The binder covered a largely helical surface of a DUF1722 domain-containing protein, where a patch of nonpolar side chains lay beside a polar stretch and several lysines and arginines. The starting design was a 64-residue minibinder with three helices and a long loop between the first two. Every structure and every effect on binding described here was predicted by computation, and none was measured.

Target sequence: MNNEILTQVKTNLQNKNIPIKKIEQEWSKLKYAVLEKSPQLYNEIRQLLTVKVGYSRDEFLRLTELALTLDENTGYAVNALQHVWGYFKKLATDDERSEFEKKLRDYASGSESLSNIKEFLYKLSVKYQRAYLLKSYYFQSK

Starting binder sequence: MTRKEILLEIFDILVKLADKLNSDGDEEAEKNPVGNSASEAKMQSPEYKAILRAAGIVIELLRQ

Predicted starting complex, target first:
């Protein structure tokens, strides 16, 4: 369960008058953790934040909680893994690419866990100094 | 070819297709955290959604 992430997000956004920019900053850290659970909820949150009328912090929190409480969906998890891999496609060595591809196949066949692939991607984020990814809740998400 | 080998080849094809559809936009996400990247727009296409559903079915068959 993603209770620690939810608690942190609710704490960061606890002020009812919080500016939308703070909500967008929190979203930048949440987006891959939401995407791996539900592309539909990912798109609903994007729509919420791009439409200036009717927006609310409470709706953002509600949609985020819905997504983060979903069980793992293997197809959606692969989708999010590929999006995060996209940050490394131009930088990675042939060995790193082969390892990612093998881990995806092993995940599909049930012999590799999602958390082990995320650990691999986190190590790449450190190696290639991708500060945007290092700030993400994605690597803590389950 | 075994059943597992066939399913893994299908999986590899589906992953490569999804990767092609995502190729334009990930670096842009750092500048636009809300996101209107070409990659994110393509995630709403019926083709992309079909690829994701097919990948999920292949994984289910691989794991039984």
């Amino acid at each position: 369960m993603n209770n620690e992430i939810l608690t942190q997000v609710k704490t960061n956004l606890q002020n009812k008058n919080i500016p939308i920019k703070k909500i967008e900053q929190e979203w930048s850290k949440l987006k891959y953790a939401v995407l791996e659970k539900s592309p539909q909820l990912y798109n609903e949150i994007r729509q919420l934040l791009t439409v200036k009328v009717g927006y609310s912090r409470d709706e953002f929190l509600r949609l985020t909680e819905l997504a983060l409480t979903l069980d793992e969906n293997t197809g959606y998890a692969v989708n999010a893994l590929q999006h995060v891999w996209g940050y490394f496609k131009k930088l990675a060595t042939d060995d790193e690419r082969s390892e990612f591809e093998k881990k995806l196949r092993d995940y599909a066949s049930g012999s590799e866990s999602l958390s082990n692939i995320k650990e691999f991607l986190y190590k790449l984020s450190v190696k290639y100094q991708r500060a945007y990814l290092l700030k993400s809740y994605y690597f803590q998400s389950k | 070819m075994t059943r597992k080998e066939i399913l893994l080849e299908i999986f590899d094809i589906l992953v490569k297709l999804a990767d092609k559809l995502n190729s334009d936009g990930d670096e842009e996400a750092e500048k636009n955290p809300v996101g209107n990247s070409a990659s994110e727009a393509k995630m709403q296409s019926p083709e992309y959604k079909a690829i994701l559903r097919a990948a999920g079915i292949v994984i289910e068959l691989l794991r039984q």

Each trial was compared with the parent sequence, meaning the best design up to that point. Edits were carried forward only where stated.

Trial 1 changed glutamate 27 to aspartate in the binder's loop and was predicted to be harmless. Glutamate had no steady partner, whereas the shorter aspartate formed a salt bridge with target Arg130. Binder Val15 lost its packing against target Gln82, and binder Asn22 lost contact with target His83, which may have cancelled the gain.

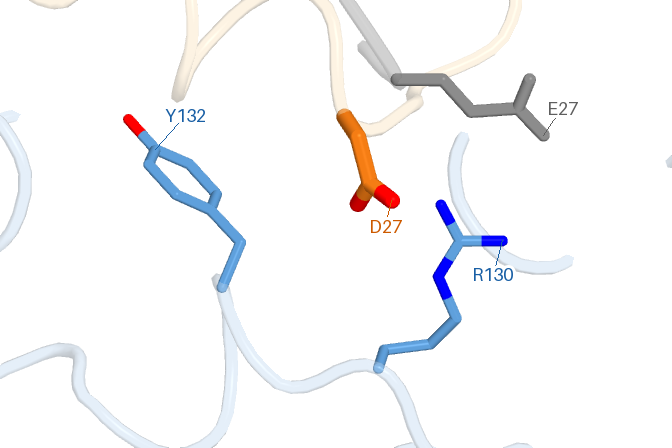
Glutamate 27 to aspartate near target Arg130 and Tyr132, with the old binder laid onto the new pose, the old side chain gray, the new one orange and target residues blue. Each close-up shows one of several predicted models, with close polar atoms joined by dashes; the text counts only contacts that most of the models share.

In trial 2, arginine 63 to methionine in helix 3 gave a design predicted to bind far more weakly. Arginine had hydrogen-bonded to the backbone of target Tyr107 and rested against target Gly110, while methionine only grazed that region. Its side chain cannot donate a hydrogen bond, so the edit probably removed an anchor for the binder's end.

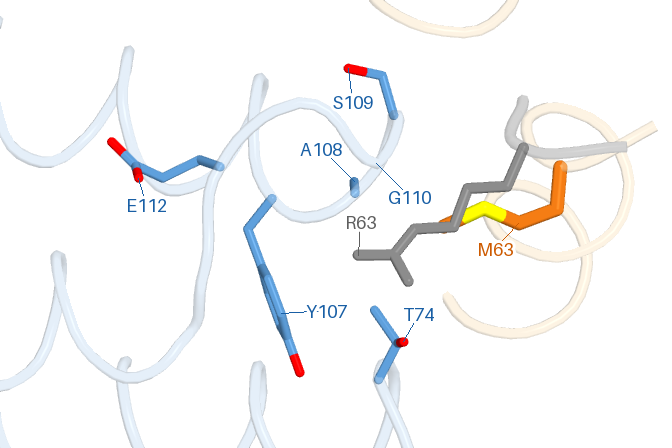
Arginine 63 to methionine beside target Tyr107, Ala108, Ser109 and Gly110.

Trial 3 combined aspartate 19 to glutamate in helix 1 with glutamate 40 to asparagine in helix 2, and predicted binding was about the same. Binder Glu19 exchanged a salt bridge to target Lys89 for one to Arg97 and reached Trp85, but also approached the like charge of target Glu101. Binder Asn40 still touched target Arg46 but lacked the former salt bridge to it and the contacts with target Tyr42. Gains and losses may have balanced.

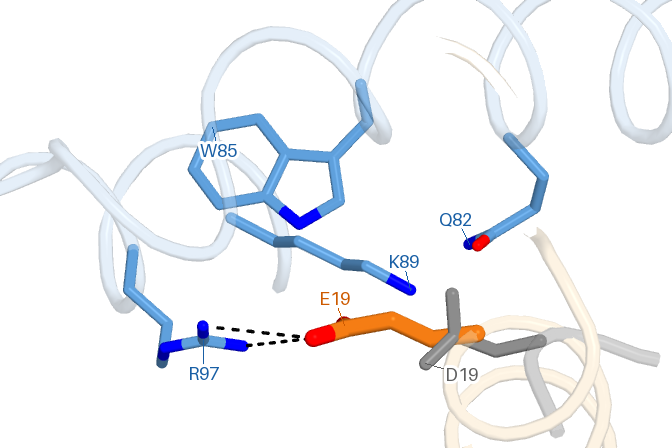
Aspartate 19 to glutamate among target Gln82, Trp85, Lys89 and Arg97.

Asparagine 32 to phenylalanine, the loop edit of trial 4, was predicted to be harmless. Both residues merely brushed target Lys31, so the ring found little surface to bury. Binder Val34 and Glu40 each lost a polar link to target Arg46 without evident cost.

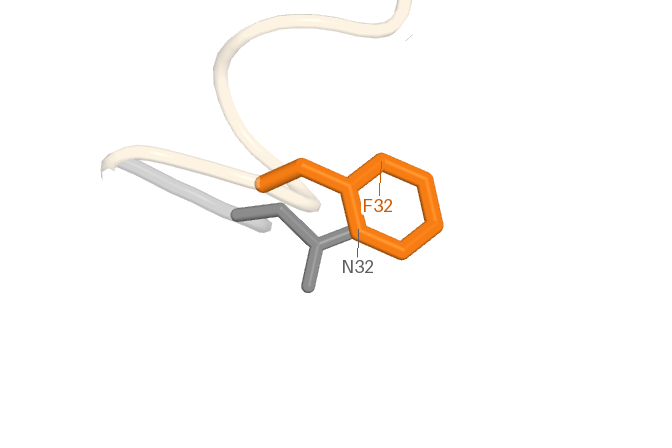
Asparagine 32 to phenylalanine, with no target residue near enough to be drawn.

Trial 5 changed isoleucine 59 to arginine in helix 3, an edit predicted to be very harmful. Arginine kept isoleucine's contacts with target Thr74 and Ala108 and added hydrogen bonds to Thr74 and the Tyr107 backbone. However, binder Phe11 came away from target Val78 and Leu104. The long, charged side chain probably disturbed nearby nonpolar packing that mattered more than the new bonds.

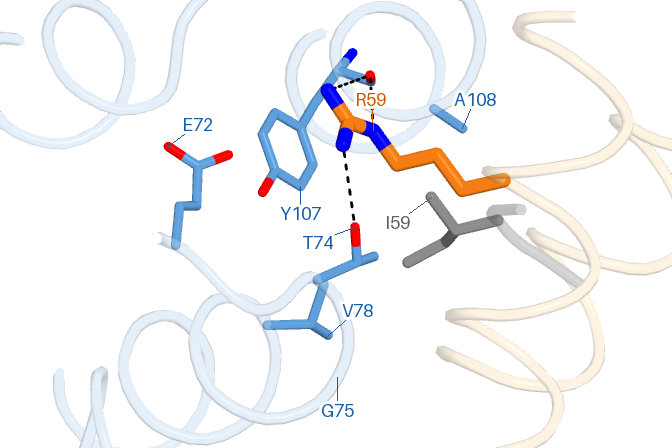
Isoleucine 59 to arginine near target Thr74, Val78, Tyr107 and Ala108.

With asparagine 22 to tyrosine in the loop, the trial 6 design was predicted to bind about as tightly as the parent sequence. Tyrosine, like asparagine, lay against target His83 and hydrogen-bonded to it. The larger side chain apparently did the same job without finding another partner.

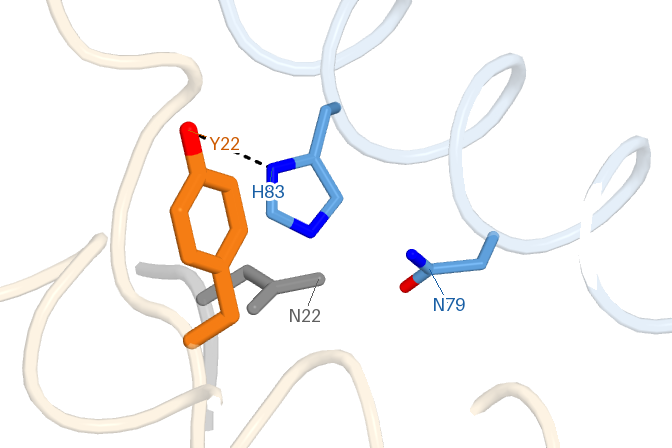
Asparagine 22 to tyrosine beside target Asn79 and His83.

Trial 7 paired glutamate 27 to aspartate with asparagine 36 to aspartate, and predicted binding hardly moved. These loop aspartates formed new salt bridges with target Arg130 and Arg46, respectively, and binder Asp24 gained bridges to target Lys89 and Lys90. The contacts lost in trial 1 were lost again. Exposed charges are already well solvated by water, which may also explain why pairing them yielded so little.

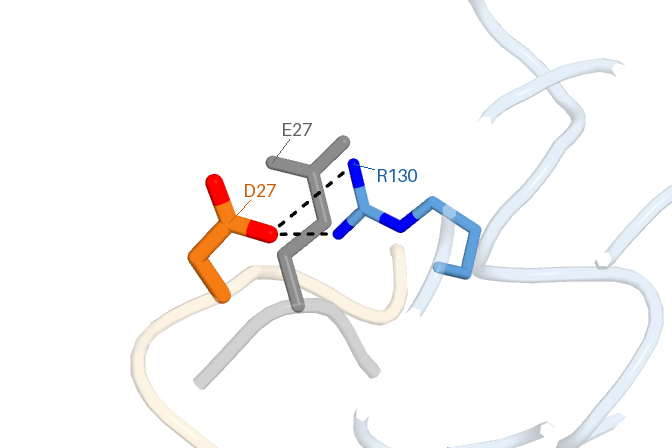
Glutamate 27 to aspartate near target Arg130, with the old binder superposed on the new pose.

In trial 8, glutamate 27 to alanine was predicted to be harmless. Neither residue held a lasting contact with the target, suggesting that this loop position needed no charge in the starting design.

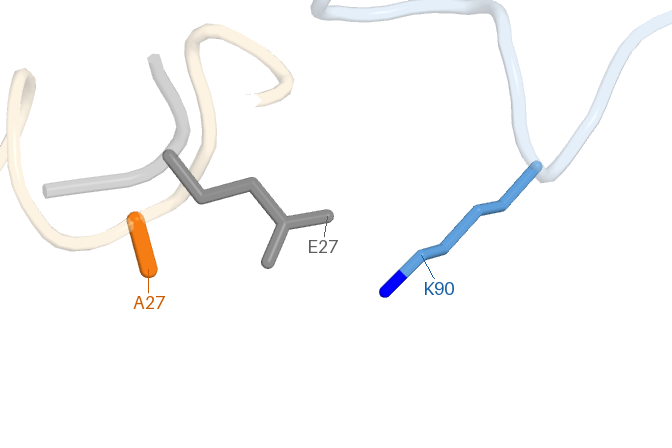
Glutamate 27 to alanine, shown with target Lys90.

Trial 9 changed valine 15 to isoleucine in helix 1 and leucine 52 to glutamine in helix 3, and the design was predicted to bind more tightly. Binder Ile15 retained valine's packing and backbone hydrogen bond with target Gln82. Binder Leu52 had rested on target Tyr76 and Asn79, whereas glutamine hydrogen-bonded to both Asn79 and Gln82. An amide can donate and accept hydrogen bonds, so it plausibly suited these target amides better. Binder Arg63 also gained a hydrogen bond to target Thr74. Neither edit was tested alone, and both were carried forward into the new parent sequence.

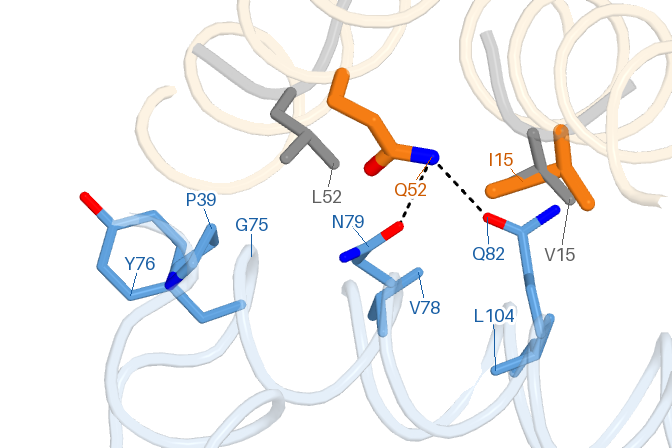
Leucine 52 to glutamine and valine 15 to isoleucine, with target Tyr76, Asn79, Gln82 and Leu104.

Isoleucine 59 to valine, in trial 10, was predicted to be harmful. In the parent sequence, isoleucine touched target Thr74, Val78 and Ala108; valine, one carbon smaller, no longer reached Val78. Together with trial 5, this suggested that the site favored a nonpolar side chain large enough to fill it.

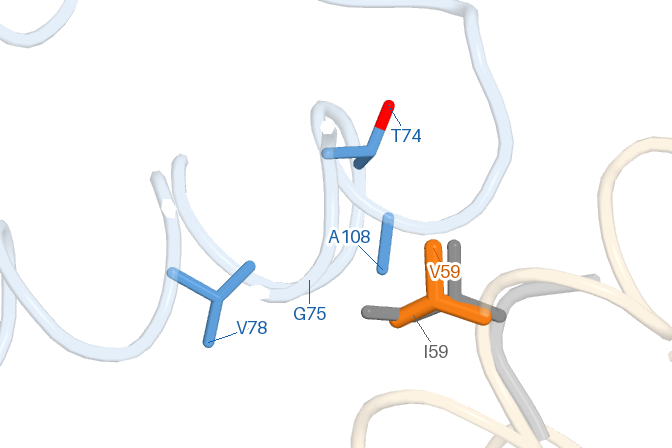
Isoleucine 59 to valine against target Thr74, Gly75, Val78 and Ala108.

Trial 11 changed phenylalanine 11 to glutamine in helix 1, and the binder was predicted to bind far more weakly. The ring had lain across target Val78, Leu104, Arg105 and Ala108, of which glutamine retained only Ala108. A flexible, polar side chain was probably a poor cover for this mostly hydrophobic patch.

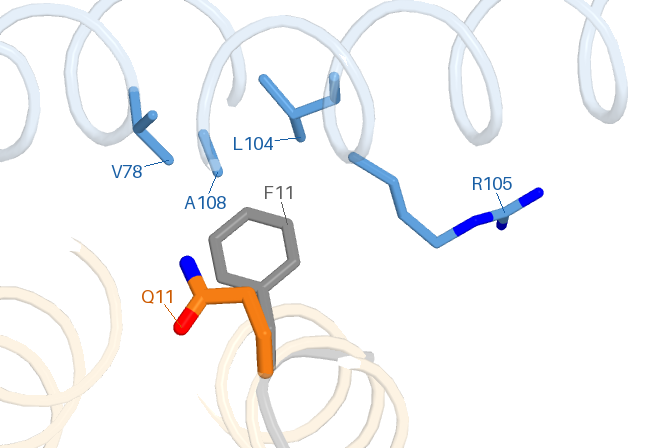
Phenylalanine 11 to glutamine facing target Val78, Leu104, Arg105 and Ala108.

In trial 12, alanine 29 to histidine in the loop and glutamine 52 to phenylalanine in helix 3 were together predicted to be harmful. Alanine had only skimmed the surface, while histidine hydrogen-bonded to target Lys31 and leaned on Tyr132. Phenylalanine touched target Val78 and Asn79 but gave up the hydrogen bonds to Asn79 and Gln82, and binder Ile15 lost its backbone bond to target Gln82. These polar losses were a plausible cause, although the two edits were not separated.

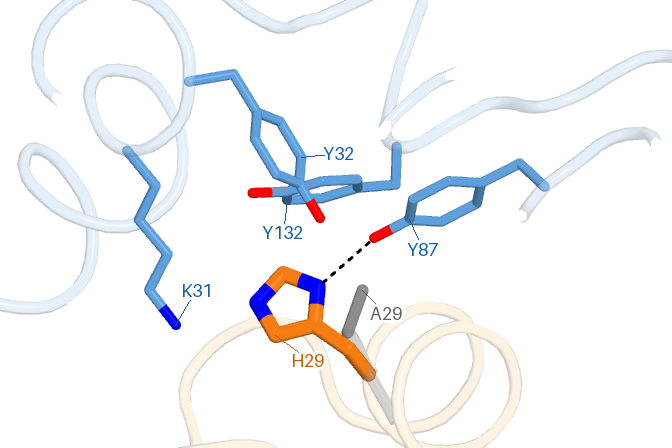
Alanine 29 to histidine among target Lys31, Tyr32, Tyr87 and Tyr132.

Proline 33 to serine left predicted binding about the same in trial 13. The loop traded proline's packing against target Ser28 for a backbone hydrogen bond to target Lys31, and binder Glu27 settled against target Tyr87 and Arg130. The rigid proline ring thus appeared dispensable.

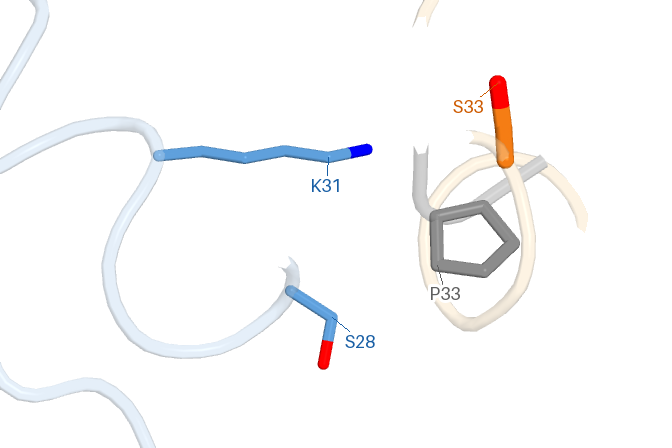
Proline 33 to serine beside target Ser28 and Lys31.

Trial 14 shortened glutamine 44 to asparagine in helix 2 and was predicted to be harmless. Both amides hydrogen-bonded to target Asn43, so either length seemed sufficient.

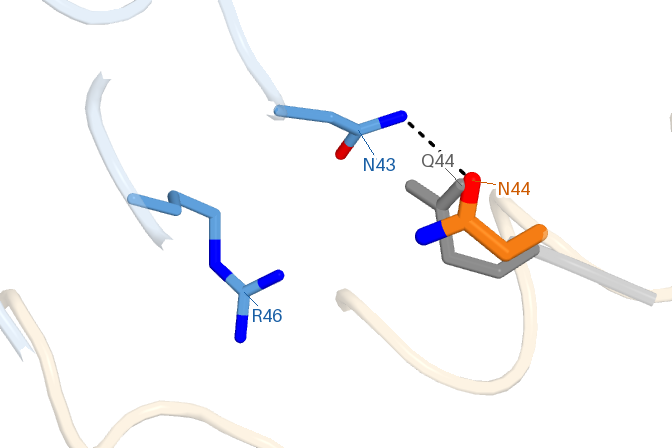
Glutamine 44 to asparagine near target Asn43 and Arg46.

After the edit of tyrosine 48 to valine in helix 3, the trial 15 design was predicted to bind more weakly. Tyrosine had hydrogen-bonded to target Asn79 and His83, whereas valine made no persistent contact. It presumably lacked both the reach and the polar group needed for this stretch of the target.

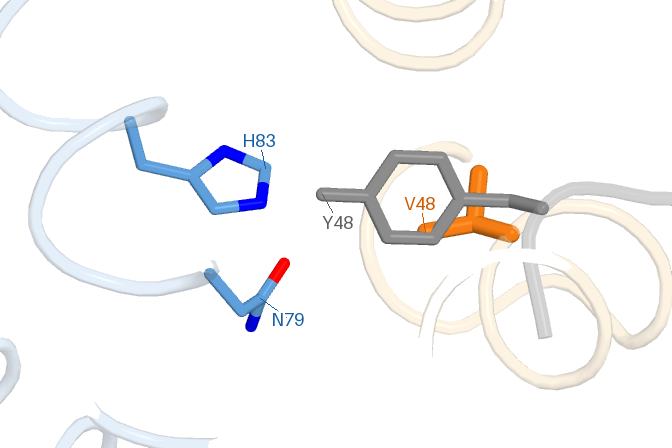
Tyrosine 48 to valine opposite target Asn79 and His83.

In trial 16, aspartate 24 to asparagine in the loop was predicted to be helpful. Aspartate had scarcely reached target Gly86, but asparagine nestled against Gly86 and Tyr87 and hydrogen-bonded to the backbone of target His83. The neutral amide is easier to bury than a carboxylate and can donate to a backbone carbonyl, which probably let the loop sit closer. Binder Asp26 also gained a salt bridge to target Lys90, and binder Asn36 a hydrogen bond to target Thr50, although binder Tyr48 lost its bond to target His83. The edit joined the two from trial 9 in the parent sequence.

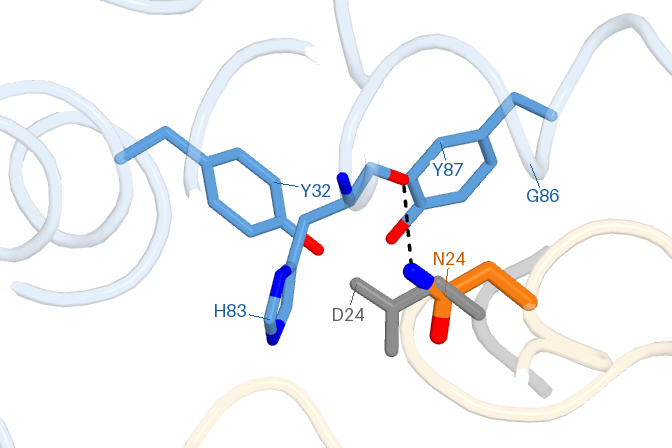
Aspartate 24 to asparagine with target Tyr32, His83, Gly86 and Tyr87.

Trial 17 combined asparagine 22 to glutamine with glutamate 27 to alanine, giving a design predicted to bind far more weakly. Contacts at the edited loop positions did not explain this: residue 22 kept its hydrogen bonds with target Gln82 and Lys89, and residue 27 still had no stable partner. Elsewhere, binder Asn24 lost its hold on target His83 and Gly86, and binder Leu8 left target Arg105. Trial 8 made the alanine the less likely cause, though it used an earlier parent sequence.

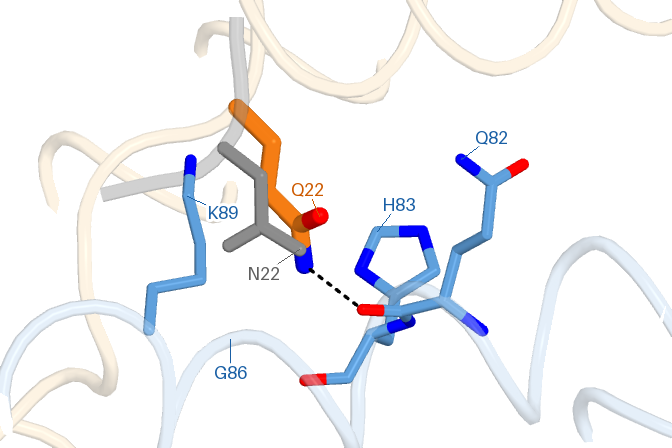
Asparagine 22 to glutamine near target Gln82, His83, Gly86 and Lys89.

Asparagine 22 to glutamine and alanine 29 to glutamine, the edits of trial 18, were predicted to be very harmful. Binder Gln22 rested on target His83 without the earlier bonds to Gln82 and Lys89. Binder Gln29 kept alanine's contact with target Tyr87 and added others with Lys31 and Tyr132. Binder Asn24 and Leu8 suffered the same losses as in trial 17, suggesting that the shared glutamine displaced the loop, although it was never tested alone. Since the larger tyrosine had been tolerated in trial 6, any such effect may have depended on the loop arrangement around binder Asn24.

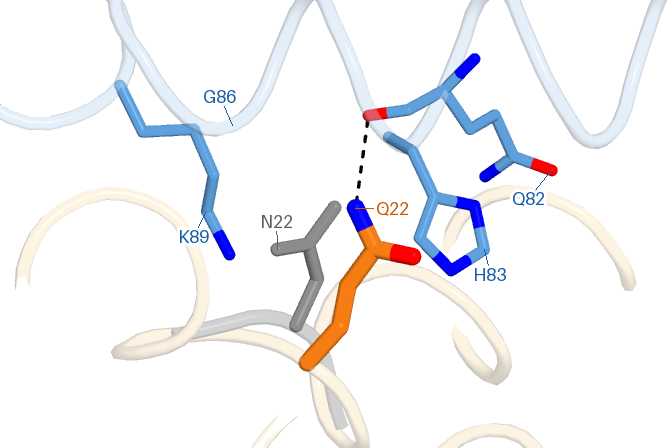
Asparagine 22 to glutamine, shown with target Gln82, His83, Gly86 and Lys89.

Trial 19 changed asparagine 36 to leucine in the loop and glutamine 44 to asparagine in helix 2, a pair predicted to be harmful. Leucine could not keep the hydrogen bond to target Thr50, and binder Asn24 again lost its contacts with target His83 and Gly86. Binder Asn44 still bonded to target Asn43, as in trial 14, so the leucine was the likelier cause.

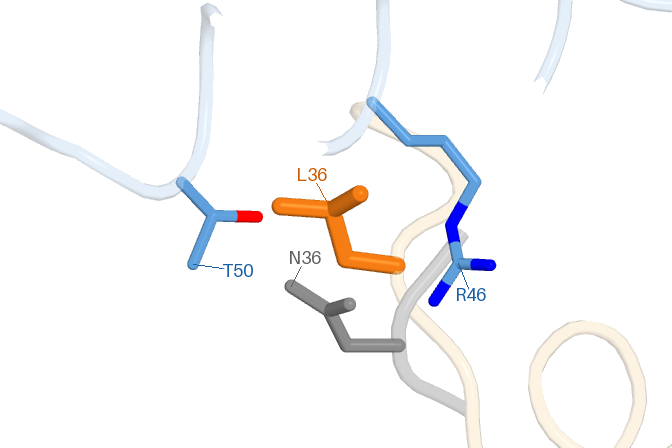
Asparagine 36 to leucine beside target Arg46 and Thr50.

The best design overall came from trial 16 and carried valine 15 to isoleucine, aspartate 24 to asparagine and leucine 52 to glutamine. It was predicted to bind far more tightly than the starting design, and its interface was modelled with confidence.

Final binder sequence: MTRKEILLEIFDILIKLADKLNSNGDEEAEKNPVGNSASEAKMQSPEYKAIQRAAGIVIELLRQ

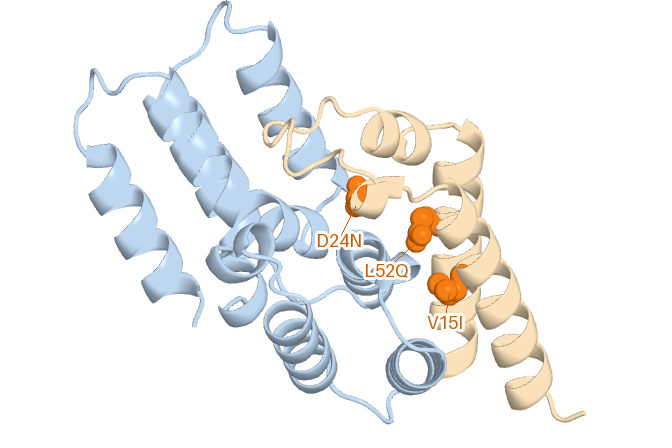
The whole final complex, with the target pale blue, the binder pale orange and the side chains that differ from the start as orange spheres.

The predictions favored a binder that covered the target's hydrophobic patch around Val78, Leu104 and Ala108 with an aromatic ring at position 11 and isoleucine at 59, while arginine at 63 held the nearby target backbone. Along target Asn79, Gln82 and His83, they favored hydrogen-bonding side chains: binder Tyr48 and, in combination with Ile15, Gln52. In the binder's loop, they favored a neutral asparagine at 24, probably supported by asparagines at 22 and 36. Binder positions 27, 32, 33 and 44 tolerated the single edits tried.

The predictions argued against shrinking the hydrophobic anchors or making them polar, against nonpolar replacements at binder positions 48 and 63 and, less certainly, against phenylalanine at 52, leucine at 36 and glutamine at 22. Extra salt bridges were not enough to improve predicted binding, and several designs that gained contacts fared worse when binder Phe11 or Asn24 lost part of its hold on the target.